The target is a nuclear transport factor 2 family protein from Streptomyces.

Target sequence: MDSTGTEGIQGRPATRGAKEVVLRYFDALVAGDRDAIRDSWAEEGSCWYGGDLPISGTWQGRDQVINGFLATAFAHLDPDREVGARVTNIFGEDEQVSVEWDSWGTGRTGRAYRQKNTAIFTVRNGAIVSMREYADTQHWERALVADRG

Starting minibinder sequence: VSFKDLSSDELDREVAQLERMAARAARGERNGLAFFANPLATIPLDLFGLTPEQRRRAEAAREILNR

Co-folded model of the target and the binder:
């Protein structure tokens, strides 16, 4: 942990803290640590996912982020096969943190899911207050949405 | 998405899978991200059309997972 001890430089400690909050959130996700995941989000936190998928749009409030967005997104994957994620890049400025990560699994369709993702997080008071996520929505649909018929 | 549309057979499979995750947790093993891939692990159980027996089994498994 890099603490400056100089309170006159407001951005640097907040930036380091913000990145650490987001990294701990990803660690909690990968571990399946339900309490740590909830503790990472502000009660009024929200997320947004791009495109026109079942998970796309705004999810307002910690309960909707976790029980709506995350639950719906992951329910498309086969829980008896490996599901993983790995952060590949992270940088921050003030309260905002940009993350790139790989994620993977097997759709309940039986098709391989291999995604590269990016999101911008805003962190305040040690918790995530917002996240905006972008990914290859064409791949998401092709891998995870069942064919008609 | 309405989880009440899952058939009884689909729910049986999800309950059995949830019990497998609970068994791993009881052995001290981690479920990781796969934890989220079973909707019965995270979504309120009232939103599913569980039979009383399915609900009892899911509740028992969730209790172990939440320890």

All structures and binding changes described here came from computer predictions, not from experiments.

The first candidate was Arg20Phe + Leu33Ile + Ala37Gly, and its predicted affinity fell sharply. In the starting binder, Arg20 formed a salt bridge with target Asp80, and Leu33 sat among target Leu29, Val30, Phe74, Val83, Gly84 and Ala85. Binder Ala37 rested on target Leu77 and Pro79. The variant could not be placed reliably, so its contacts were unknown, though phenylalanine cannot form a salt bridge and glycine can loosen a helix.

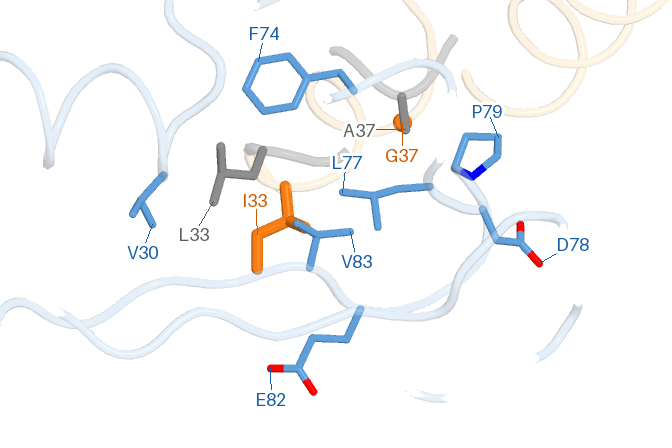
Leu33Ile and Ala37Gly near target Val30, Phe74, Leu77 and Pro79, with old side chains in gray, new ones in orange and target residues in blue. Throughout, dashed lines are the polar contacts of just the one model drawn; the discussion ignores those that don't recur across predictions.

The modelled interaction of Arg20His + Leu33Met + Ala34Leu lost much of its strength against the running best, still the starting design. No dependable pose emerged. Ala34, in the binder's second helix, had lain against target Pro79 and Val83, where leucine may have been too bulky. Histidine, shorter than arginine and mostly neutral, was also an unlikely partner for target Asp80.

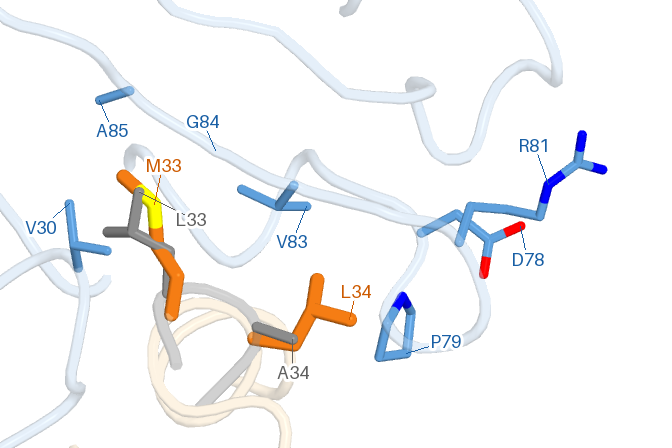
Leu33Met and Ala34Leu beside target Val30, Pro79 and Val83.

After Glu14Arg + Arg30His + Leu33Gln, the predicted interface was far less stable, and the binder's position was uncertain. Glu14, in its first helix, had paired with target Arg108, so the replacement risked turning attraction into repulsion. Glutamine brought a polar amide to the largely hydrophobic site around binder position 33. The binder's loop residue Arg30 had only grazed target Ala31.

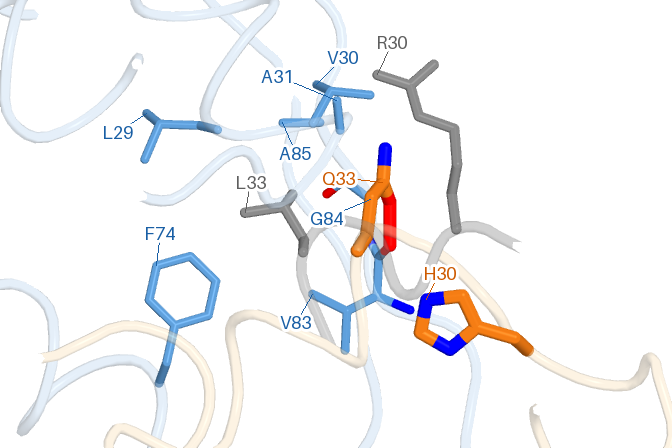
Leu33Gln and Arg30His with target Leu29, Val30, Ala31 and Phe74.

The Leu33Val + Phe35Tyr + Asn66Glu variant lost a great deal of predicted affinity and had no trustworthy pose. Binder Phe35 had leaned on target Arg34, which Asn66 in the binder's third helix just brushed. A glutamate might have suited that arginine, but no benefit showed in this combination. Valine, a carbon smaller than leucine, may have underfilled the hydrophobic site.

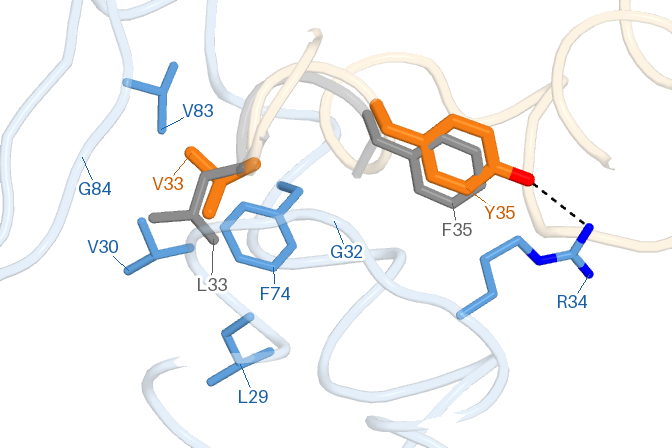
Leu33Val and Phe35Tyr near target Leu29, Val30, Arg34 and Phe74.

Gln17Tyr + Leu33Pro + Glu63Arg produced much weaker computed binding, without a settled pose. Binder Gln17 had rested on target Pro79, while Glu63 had no lasting contact. Proline was a natural suspect: binder Leu33 had shared a backbone hydrogen bond with target Val30, and proline has no backbone NH to donate.

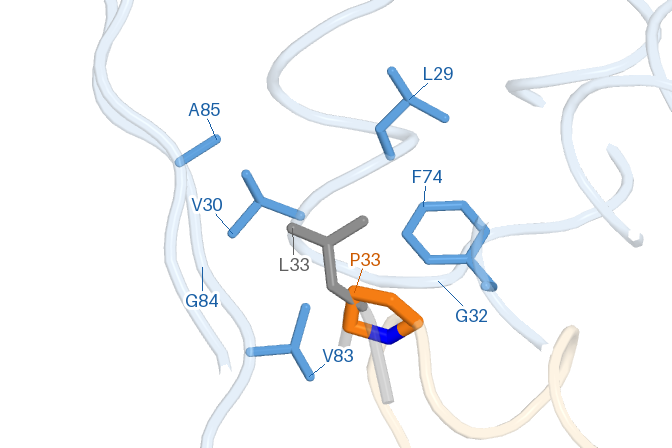
Leu33Pro among target Leu29, Val30, Phe74 and Val83.

Relative to the running best, Arg20Tyr + Leu33Trp + Thr42Leu greatly reduced predicted binding. The complex was too uncertain to read contacts from. Tryptophan may have overfilled the space that binder Leu33 occupied, and tyrosine gave up the charge that had paired with target Asp80. The binder's loop residue Thr42 had only skimmed target Arg34, Asn67 and Ala71.

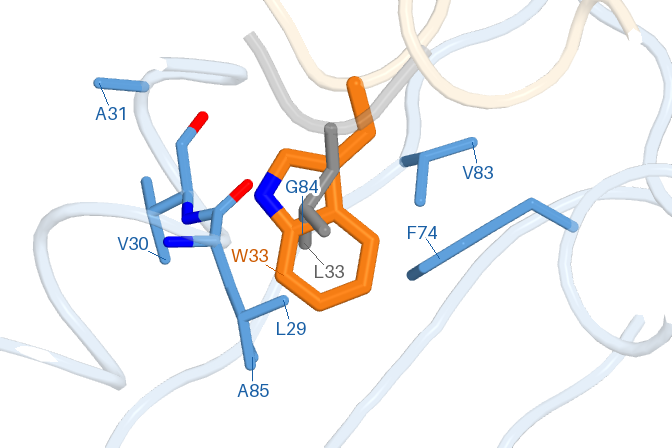
Leu33Trp with target Leu29, Val30, Phe74 and Val83.

The affinity forecast for Leu33Met + Pro39Tyr + Arg62Trp pointed steeply down, again with no reliable placement. Binder Pro39 had been at the fringe of target Arg108, and binder Arg62 had sat near the like charge of target Arg34. Removing that repulsion was evidently not enough. Flexible methionine may have fitted less snugly than leucine, or losing proline may have reshaped the binder's loop.

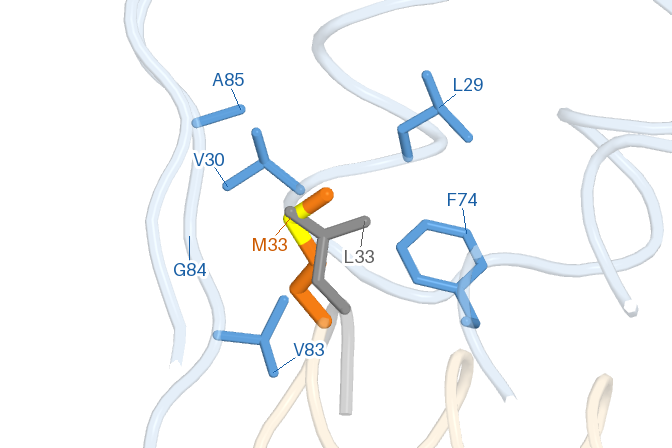
Leu33Met against target Leu29, Val30, Phe74 and Val83.

The interaction made by Glu14Met + Phe35Trp + Ile43Val was predicted to be far weaker than that of the running best. This time the contacts could be read. Binder Met14 lost the salt bridge to target Arg108, and Trp35 left target Arg34, only brushing Ala31 and Gly32. In the binder's loop, Val43 touched target Asn67 where isoleucine had touched Ala71. Any of these shifts could have contributed.

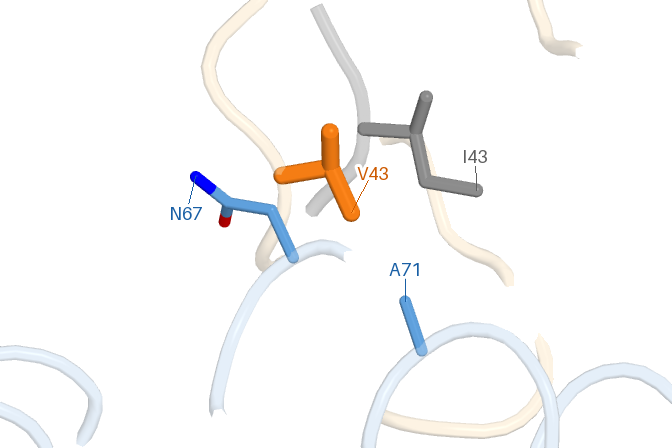
Ile43Val beside target Asn67 and Ala71.

With Phe36Ile + Arg62Gln + Asn66Gly, the modelled interface was much less stable. Binder Ile36 kept phenylalanine's contacts with target Leu29, Ile37 and Phe74 and added Gly32. Gln62 removed the charge repulsion with target Arg34, while Gly66 lost a faint contact with that residue. These contacts did not explain so large a drop, although glycine may have destabilized the binder's third helix.

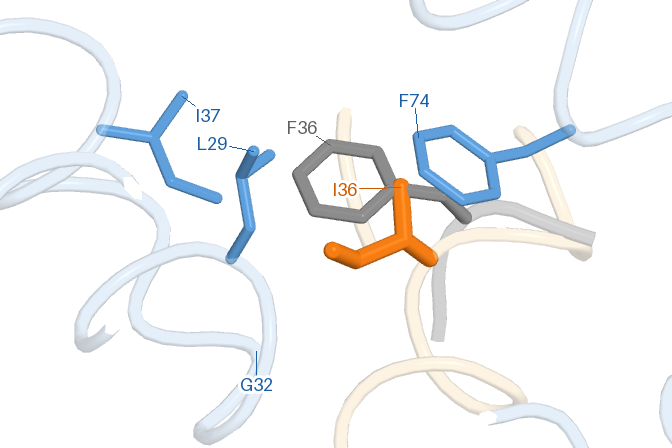
Phe36Ile with target Leu29, Gly32, Ile37 and Phe74.

The Leu33Ile + Phe36Leu + Ala60Glu variant gained predicted affinity and became the running best, with all three replacements carried forward. Binder Ile33 kept the backbone hydrogen bond to target Val30 and all of leucine's neighbors except Ala85. Leu36 lay against target Leu29, Gly32, Ile37 and Phe74, while Glu60 made no persistent contact.

Two medium-sized aliphatic side chains may have nested well in this hydrophobic patch. Still, binder Ile36 had touched the same residues in a candidate that fared badly, so contacts alone could not account for the gain. The result did suggest that the first candidate's trouble lay with the company Leu33Ile kept.

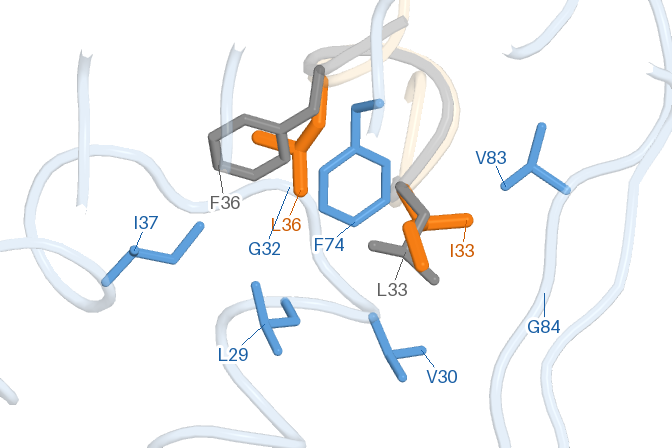
Leu33Ile and Phe36Leu against target Leu29, Val30, Gly32, Ile37, Phe74 and Val83.

On this new background, Phe3Thr + Gln17Tyr + Leu36Tyr gave far weaker predicted binding and no credible pose. In the running best, Phe3 covered target Ala71 and Ala75, and Gln17 both touched target Pro79 and hydrogen bonded to Asp80. Threonine offered less hydrophobic surface, while tyrosine at binder position 36 may have forced a hydroxyl into a nonpolar site.

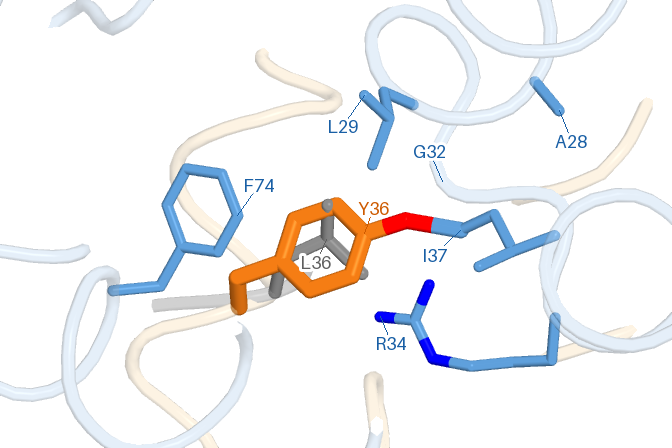
Leu36Tyr near target Leu29, Arg34, Ile37 and Phe74.

What Arg30Phe + Ile33Arg + Ala34Pro did to modelled binding was reduce it severely, leaving the pose unresolved. Binder Arg30 had been making no stable contact, but Ile33 filled the hydrophobic site, where a charge would probably be costly to bury. Proline may also have distorted the binder's second helix where Ala34 had met target Pro79.

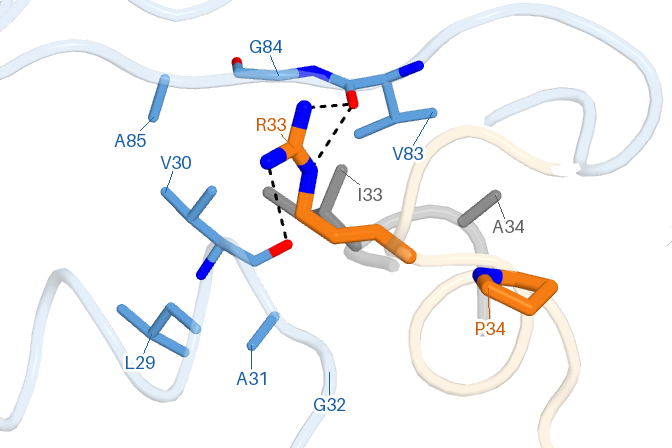
Ile33Arg and Ala34Pro with target Leu29, Val30 and Val83.

Predicted affinity for Phe3Ala + Leu36Glu + Ala37Lys dropped a long way, and the binder found no convincing position. Its Leu36 and Ala37 had faced nonpolar target residues including Leu29, Phe74, Leu77 and Pro79, which offer charged side chains little in exchange for lost water. Alanine also removed the ring that had covered target Ala71 and Ala75.

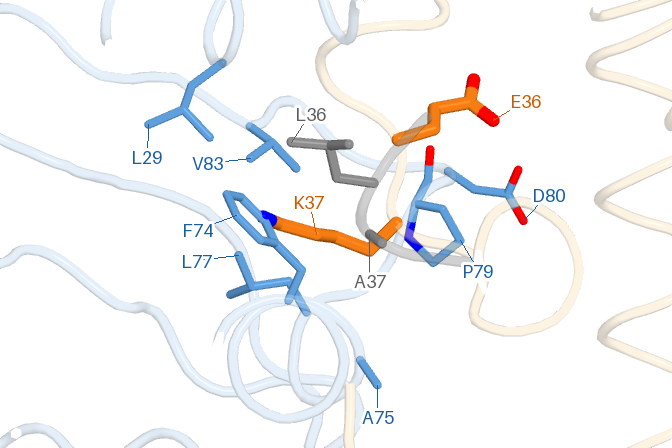
Ala37Lys and Leu36Glu near target Leu29, Phe74, Leu77 and Pro79, with the variant laid onto the earlier design's pose.

The computed interaction of Phe35Leu + Ile43Ala + Arg62Tyr lost strength against the running best. Binder Tyr62 replaced a repulsion with a hydrogen bond and packing against target Arg34, which looked favorable. However, Leu35 lost phenylalanine's light touch on that arginine, and Ala43 met target Asn67 instead of Ala71. Both candidates that shortened binder Ile43 showed this shift and did worse, hinting that its length mattered.

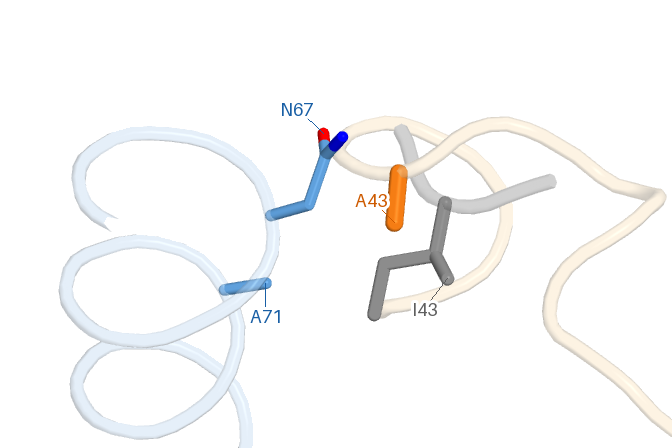
Ile43Ala next to target Asn67 and Ala71.

The interface after Leu47Ala + Arg62Thr + Asn66Gln was predicted to be more stable, and all three replacements joined the running best. Binder Asn66 had lacked a steady contact, but the longer Gln66 hydrogen bonded to the backbone of target Gly32 and Arg34 and lay against Arg34. Thr62 removed the like charge beside that arginine, while binder position 47 still had no lasting contact.

The binder's loop also engaged: the Ala41 backbone hydrogen bonded to target Arg34, Thr42 settled on target Ala71, and Pro44 met target Asn67. Charge relief had accompanied losses in earlier candidates, so glutamine's reach was an appealing explanation, though no variant tested it alone.

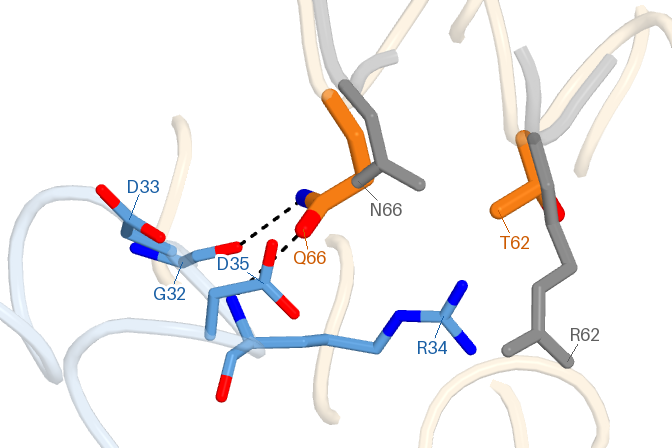
Asn66Gln and Arg62Thr by target Gly32, Asp33, Arg34 and Asp35, with the old binder laid onto the new pose.

The Val1Ala + Leu36Gln + Pro39His variant lost much of its predicted affinity and could not be placed with confidence. Binder Val1 had made no regular contact, and Pro39 only grazed target Arg108. The likeliest cost was putting a polar amide where binder Leu36 had met target Leu29, Ile37 and Phe74, although losing the loop proline may have contributed.

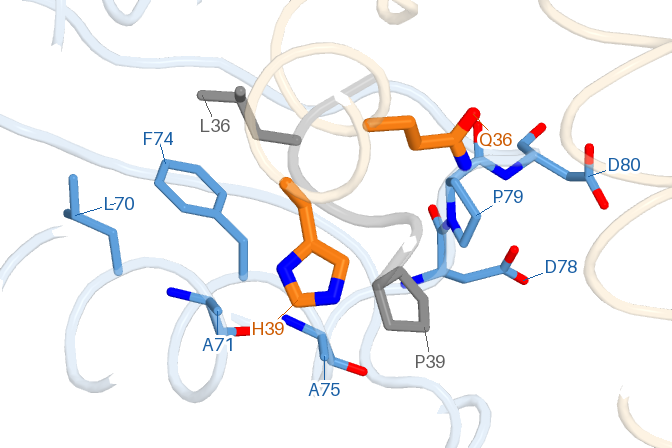
Leu36Gln and Pro39His near target Ala71, Phe74 and Pro79, with the variant laid onto the earlier design's pose.

The best design overall carried Leu33Ile + Phe36Leu + Leu47Ala + Ala60Glu + Arg62Thr + Asn66Gln. It had a confidently modelled interface and was predicted to bind far better than the start.

Final sequence: VSFKDLSSDELDREVAQLERMAARAARGERNGIAFLANPLATIPLDAFGLTPEQRRRAEEATEILQR

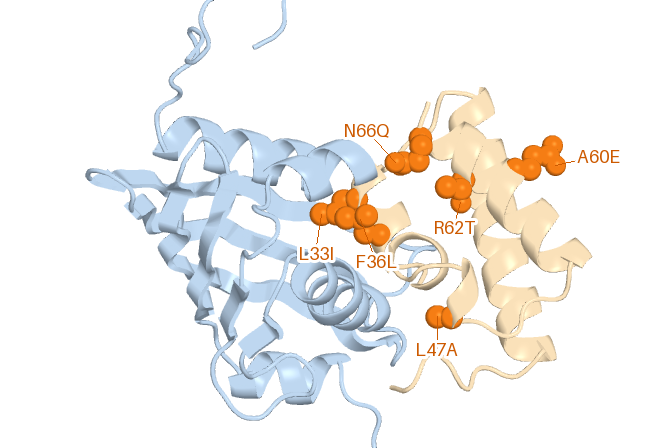
The whole final complex, with the target in pale blue, the binder in pale orange and side chains that differ from the start as orange spheres.

The predictions favored a binder whose second helix covered the target's hydrophobic patch around Leu29, Val30, Ile37, Phe74 and Val83. That meant medium-sized aliphatic side chains at binder positions 33 and 36, best as isoleucine and leucine, with small alanines at 34 and 37. Candidates that brought charge, a polar group or proline into these positions all fared badly, as did the one with tryptophan at 33. Because replacements always came in groups, these preferences remained inferences.

Around that core, the predictions favored keeping binder Glu14 opposite target Arg108, and binder Gln17 and Arg20 opposite target Asp80. Hydrophobic bulk at binder Phe3 and Ile43 suited the target helix bearing Ala71 and Ala75. Near target Arg34, the preferred arrangement kept binder Phe35, avoided a positive charge at position 62, and placed a glutamine at 66, long enough to hydrogen bond with the target's backbone.